# Tuning a minibinder against a DUF7793 protein

The target is a DUF7793 domain-containing protein from Oceanospirillales, possibly just one domain of it.

Target sequence: MAMGDRPVSWLTEDGILCHDLTGYRHLSMDLIRYLSRQHVLLTDGRPARVMVLADDLLTVDFEVQLFASRAWVSKLIASLAVVCHSFVIQHLTSMFISYHAPSYPVRVFTCRQEAEDWSRSVTEPDKR

Starting design: NEEEEEEEEEEEKAKHGGETKEERIARYRRFLRSIRRRIRSTKKQLRAAIAAGASASVLVAELRIILKFQRQPKRYFKRRLKRALAQ

Predicted starting complex, target first:
Amino acid sequence: MAMGDRPVSWLTEDGILCHDLTGYRHLSMDLIRYLSRQHVLLTDGRPARVMVLADDLLTVDFEVQLFASRAWVSKLIASLAVVCHSFVIQHLTSMFISYHAPSYPVRVFTCRQEAEDWSRSVTEPDKR
Amino acid sequence: NEEEEEEEEEEEKAKHGGETKEERIARYRRFLRSIRRRIRSTKKQLRAAIAAGASASVLVAELRIILKFQRQPKRYFKRRLKRALAQ
């Protein structure tokens, strides 16, 4: 996939916000700003359970970790499921949880279906 | 710089507004101890992987990246601690 293509984002019928980062090796501030705009557009600015397909991701800027843990961002994220096989990204996610203390649950999965199932188990933010 | 510091102070209040200065310092110190333990463990694993030779070359590369990731929050919380102690 060409690096100039924008990632695909969509809402499932169950209201899970999905971001497909296939072809993206780096999660930069420009990319996270784009994903944040997609969140607002697709959910009308409401909180959502989020799933990210991140198998090609190799690095994440430290600024992005700070951004994702900000109080106002945390209000928009009901849960975060990260789908990847990367040992490095699994370790980064563990550190994010430990030191940036997002207010939302975060889990890493190697199976997309398990990530969807877990996301559905989180209480839907706007319907309860 | 000063713009980043203002944003960081605003975020501290938003996330930790009920926290005293002493509690904030204790949190930074606790995080730094934990990060230093992770770095020591990663360095030990890296030495073992290097000693294992070519069969562990992917693991060596991965551990070097992880070590780089660990140093980022270490530097950040060291700076935050120094600033908090100077206030």

This 87-residue minibinder meets the target with three helices. Helix 1 reaches target residues S69 to A71 and H100. Helix 2 lies against target Y99, and helix 3 covers a largely hydrophobic surface that includes target F62, F87, V88 and M95.

Every structure and outcome here comes from computer prediction, with nothing measured in an assay. Each step makes one substitution in the running best, initially the starting design, and is compared with it.

## E to N at position 8

Binder E8, in helix 1, has no stable contact with the target. With N in its place, the target is predicted to be engaged about as well as by the running best, which stays unchanged. N8 makes no lasting contact either, so this charge appears dispensable.

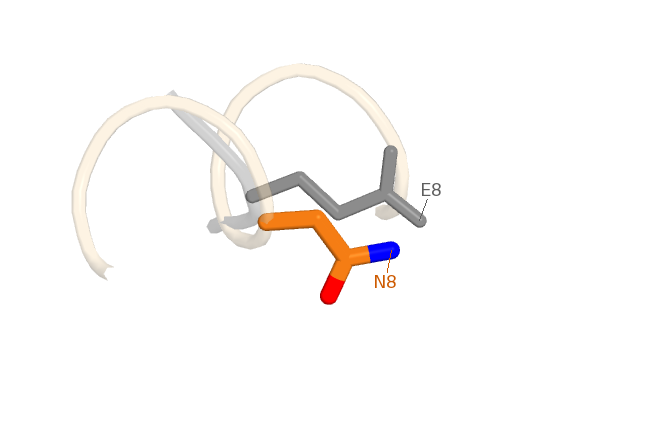
E to N at position 8, with the old side chain gray and the new one orange; target residues, blue in these close-ups, are too distant to appear. Dashes in these pictures mark polar contacts in a single prediction; the discussion ignores those that don't recur across predictions.

## K to Q at position 15

Binder K15, in helix 1, hydrogen bonds to the backbone of target S69 and H100 and rests against A71. Following the change to Q, the binder is predicted to bind more weakly, so K stays. Q15 keeps only the S69 bond. Lysine's reach and positive charge probably suit bridging the backbone carbonyls of separate target segments.

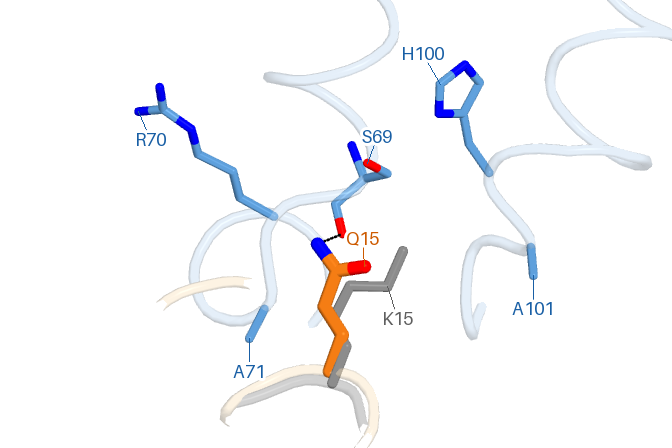
K to Q at position 15, with target S69, A71 and H100.

## I to E at position 35

Binder I35, in helix 2, lies against target Y99 and hydrogen bonds to it through its own backbone. The E variant's affinity is estimated to be lower than that of the running best, and it is dropped. E35 still touches and bonds to Y99, but neighboring binder S34 loses its hold on that tyrosine. A carboxylate may be a poor replacement for nonpolar cover beside the ring.

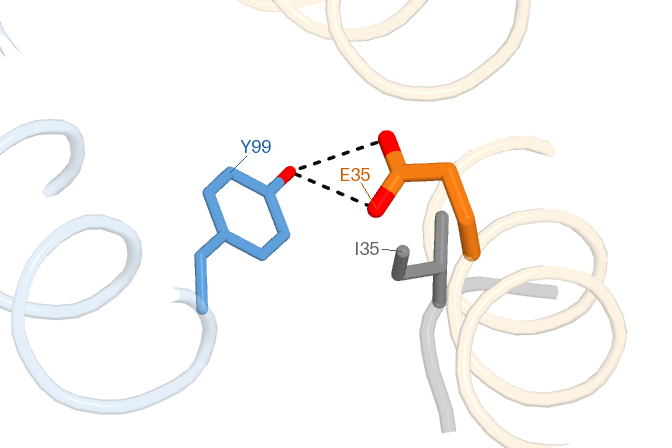
I to E at position 35, with target Y99.

## S to V at position 34

Binder S34, also in helix 2, touches target Y99 and hydrogen bonds to it. With V here, predicted engagement of the target wanes sharply, and S is retained. V34 only grazes Y99, while binder F31 loses contact with it and binder R38 lets go of target S94 and M95. Valine has no hydroxyl to offer, and its branched shape may disturb how the helix sits.

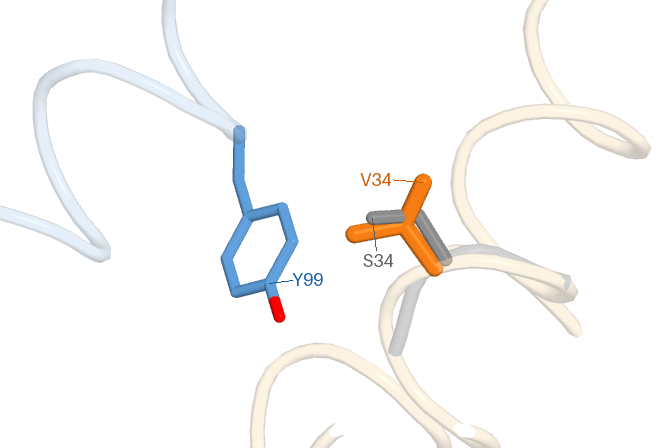
S to V at position 34, with target Y99.

## E to D at position 9

Binder E9, in helix 1, makes no steady contact with the target. If D is engineered in here, the target is expected to find the binder a tighter partner, and this variant becomes the running best. D9 keeps the charge on a shorter side chain and also lacks a steady partner, so the contacts do not explain the gain.

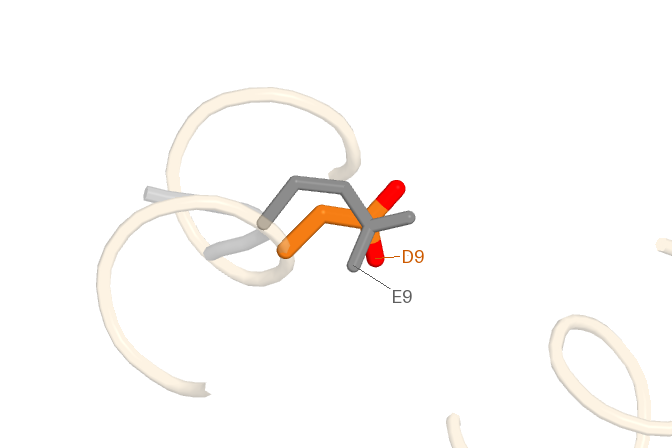
E to D at position 9, with no target residue near enough to draw.

## F to M at position 31

Binder F31, in helix 2, leans on target Y99. With M in place, modelled engagement matches that of the running best, which keeps F. The flexible, nonpolar M31 also rests on Y99, suggesting that this contact does not need an aromatic ring.

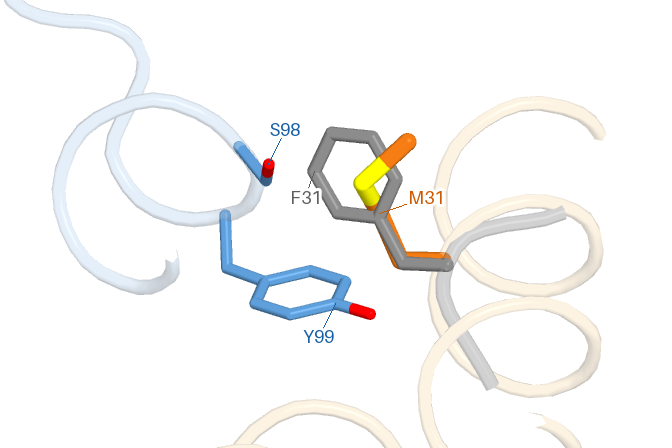
F to M at position 31, with target S98 and Y99.

## E to Y at position 11

Binder E11, in helix 1, lies along target R70 and hydrogen bonds to the backbone of A71. Following substitution with Y, the binder is predicted to bind far more weakly, so E stays.

Y11 instead touches target L66 and bonds to S69 and H100. Binder K15 loses its contacts with target S69 and A71, and binder E4 comes near the like-charged target E63. The bulky ring probably shifts helix 1 while removing a favorable charge beside R70. New contacts need not repay the ones they displace.

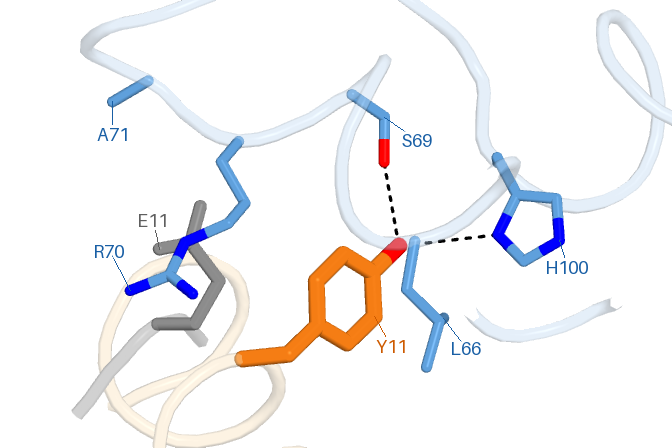
E to Y at position 11, with target L66, S69, R70, A71 and H100.

## E to D at position 12

Binder E12, in helix 1, has no lasting target contact. The D variant's affinity is estimated to be close to that of the running best, and it is not adopted. D12 also has no steady partner. Binder E8 gains a salt bridge to target R70, perhaps too exposed to solvent to add much.

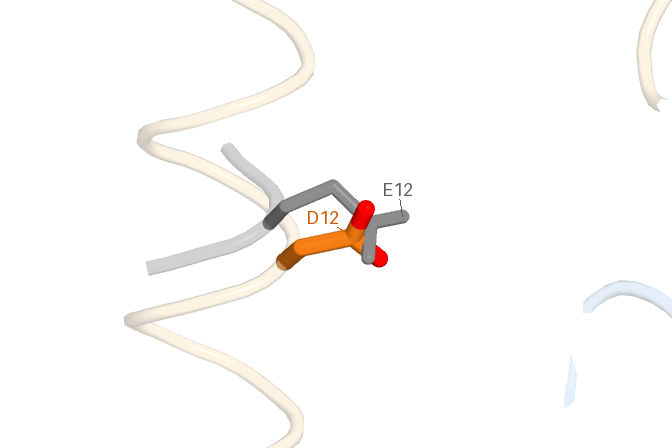
E to D at position 12, with no target residue within drawing range.

## L to Y at position 59

Binder L59, in helix 3, just brushes target F87. With Y here, computed engagement persists essentially unchanged, and L remains. The larger Y59 settles against F87, but extra contact at what seems to be the interface rim brings no evident benefit.

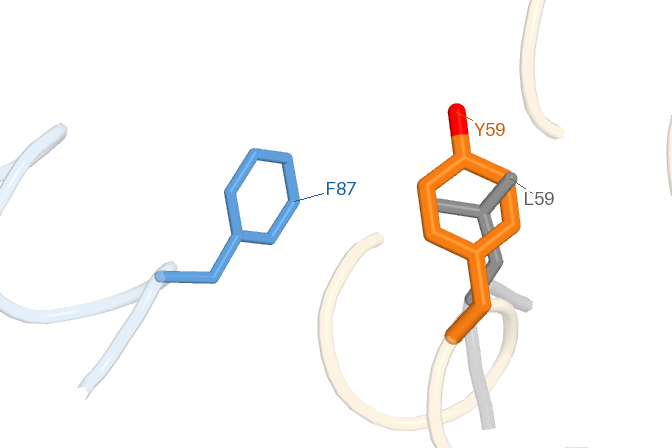
L to Y at position 59, with target F87.

## Y to F at position 76

Binder Y76, in helix 3, sits against target F62 and L66. If F is introduced, the target is predicted to find the binder much the same partner, so the running best stands. F76 keeps both contacts, suggesting that the hydroxyl contributes little on this nonpolar patch.

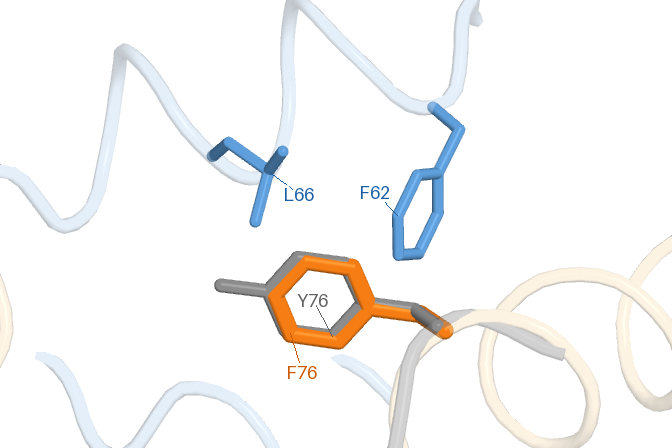
Y to F at position 76, with target F62 and L66.

## F to H at position 31

The running best still has F31 against target Y99. With H in place, the target is predicted to be engaged about equally well, and F is kept. H31 preserves the contact. As with methionine, a side chain large enough to reach Y99 seems sufficient, even a fairly polar one.

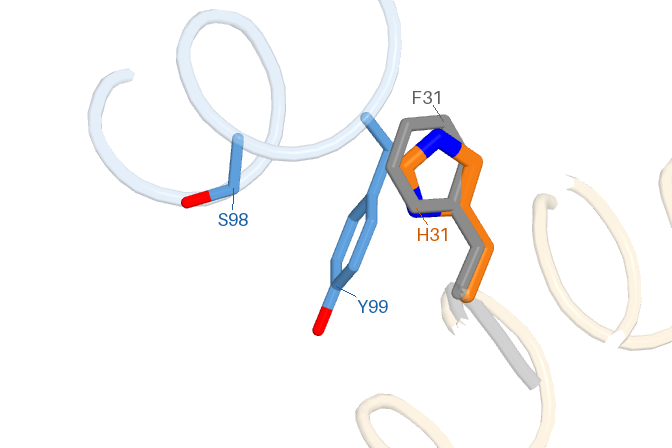
F to H at position 31, with target S98 and Y99.

## R to I at position 38

Binder R38, in helix 2, hydrogen bonds to target S94, S98 and Y99 and lies across M95 and Y99. Following the change to I, modelled binding is weaker, so R stays. I38 retains only the M95 contact, and binder S34 loses its bond to Y99. Isoleucine can probably stand in for arginine's nonpolar stem, but not for its hydrogen-bonding tip.

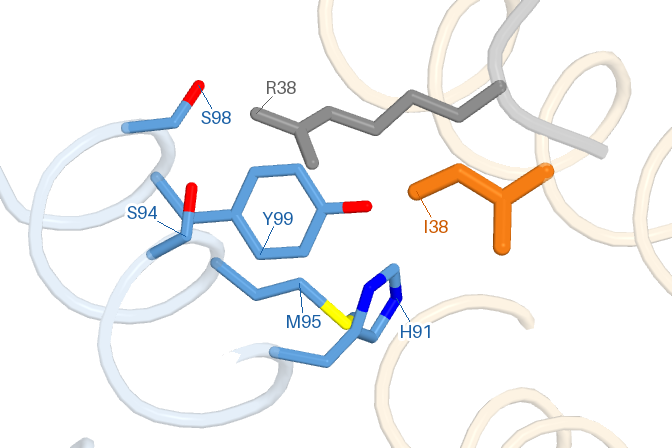
R to I at position 38, with target S94, M95, S98 and Y99.

## F to V at position 77

Binder F77 reaches from helix 3 to target Y99. The V variant's estimated affinity is lower than that of the running best, and it is set aside. V77 has no stable target contact, most likely because it is too short to cover this side of the tyrosine.

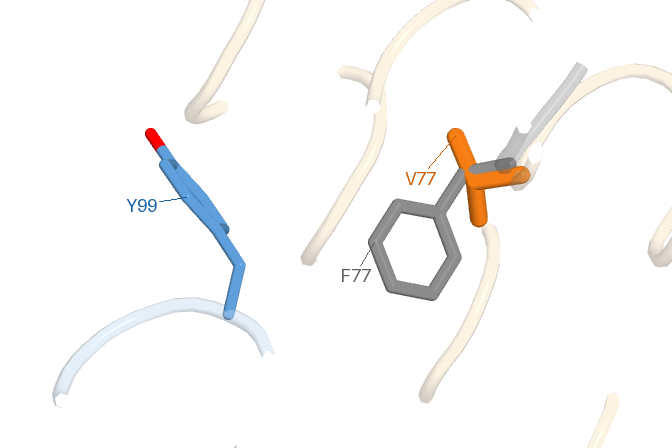
F to V at position 77, with target Y99.

## E to D at position 62

Binder E62, in helix 3, rests against target F87 and V88. With D here, predicted engagement holds steady, and the running best keeps E. D62 touches the same residues, so exact side-chain length seems to matter little.

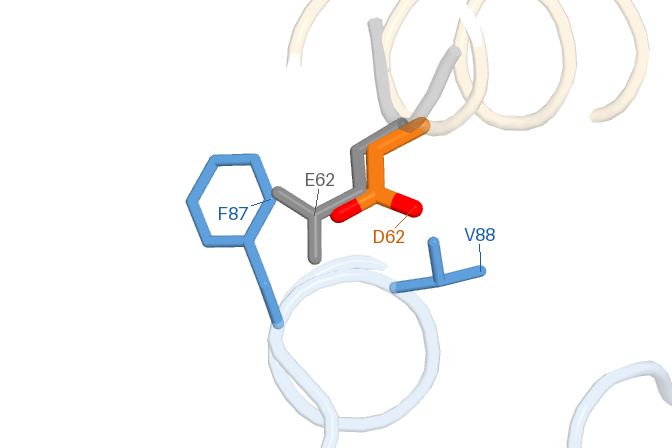
E to D at position 62, with target F87 and V88.

## Q to E at position 70

In the running best, binder Q70 in helix 3 touches target M95. If E is engineered in, the target is expected to find the binder a tighter partner, and this variant becomes the running best.

E70 keeps the M95 contact and hydrogen bonds to target H91, as Q70 does in the starting model. A carboxylate may hold the histidine more firmly than an amide can. Nearby, binder L63 gains contact with target F87, and binder F69 with target F62 and Q65. Some contacts fade, including binder R38's bond to target S98, so the gain may reflect a broader resettling.

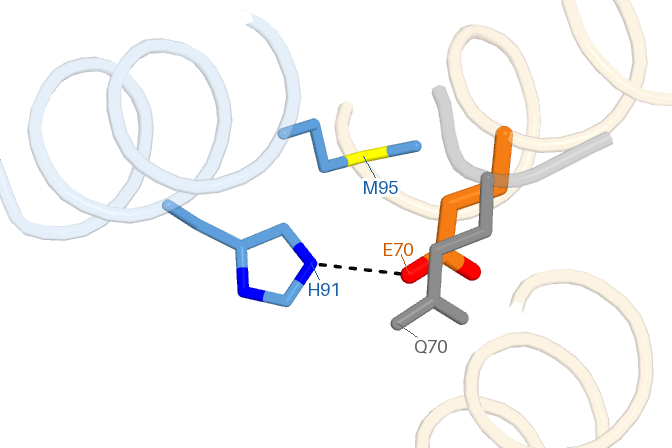
Q to E at position 70, with target H91 and M95.

## H to Y at position 16

Binder H16, in the loop after helix 1, has no steady target contact. With Y in place, computed engagement is about that of the running best, which is retained. Y16 merely skims target H100 and A101, probably too lightly to matter.

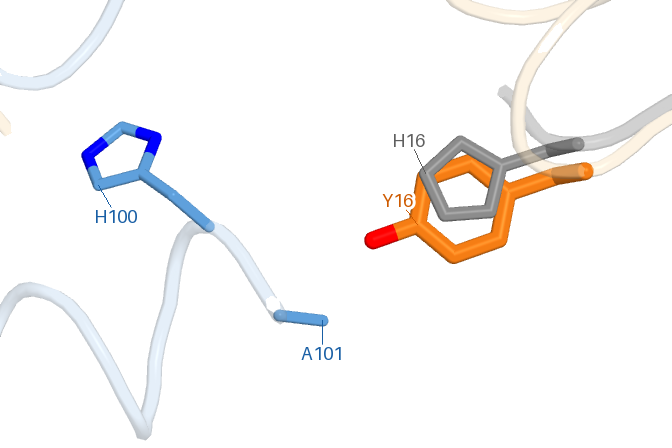
H to Y at position 16, with target H100 and A101.

## The final design

The best design overall carries E to D at position 9 and Q to E at position 70. It is predicted to bind far better than the starting design, with a confidently modelled interface.

Final sequence: NEEEEEEEDEEEKAKHGGETKEERIARYRRFLRSIRRRIRSTKKQLRAAIAAGASASVLVAELRIILKFERQPKRYFKRRLKRALAQ

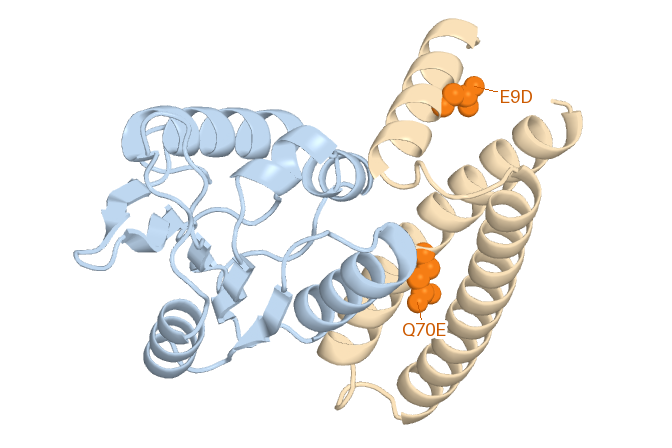
The final complex, with the target pale blue, the binder pale orange and the side chains that differ from the start as orange spheres.

## What this target wants from a binder

The predictions favor surrounding target Y99 with a small hydrogen-bonding serine at binder position 34, nonpolar isoleucine at 35, arginine at 38 and a large aromatic at 77. Position 31 is more forgiving, accepting F, M or H.

On helix 1, they favor glutamate at 11 beside target R70, where the final model shows a salt bridge, and lysine at 15 near target S69. Aspartate at 9 is preferred for reasons the contacts leave open.

On helix 3, they favor glutamate at 70 facing target H91, and either Y or F at 76 against target F62 and L66. Binder I66, F69 and P73 also cover the hydrophobic surface, though they are untested here.

The changes to avoid, by these predictions, are a bulky ring at 11 and valine at 34 above all, followed by a negative charge at 35 and shorter side chains at 15, 38 or 77. Larger residues at peripheral positions 16 and 59 offer no predicted gain.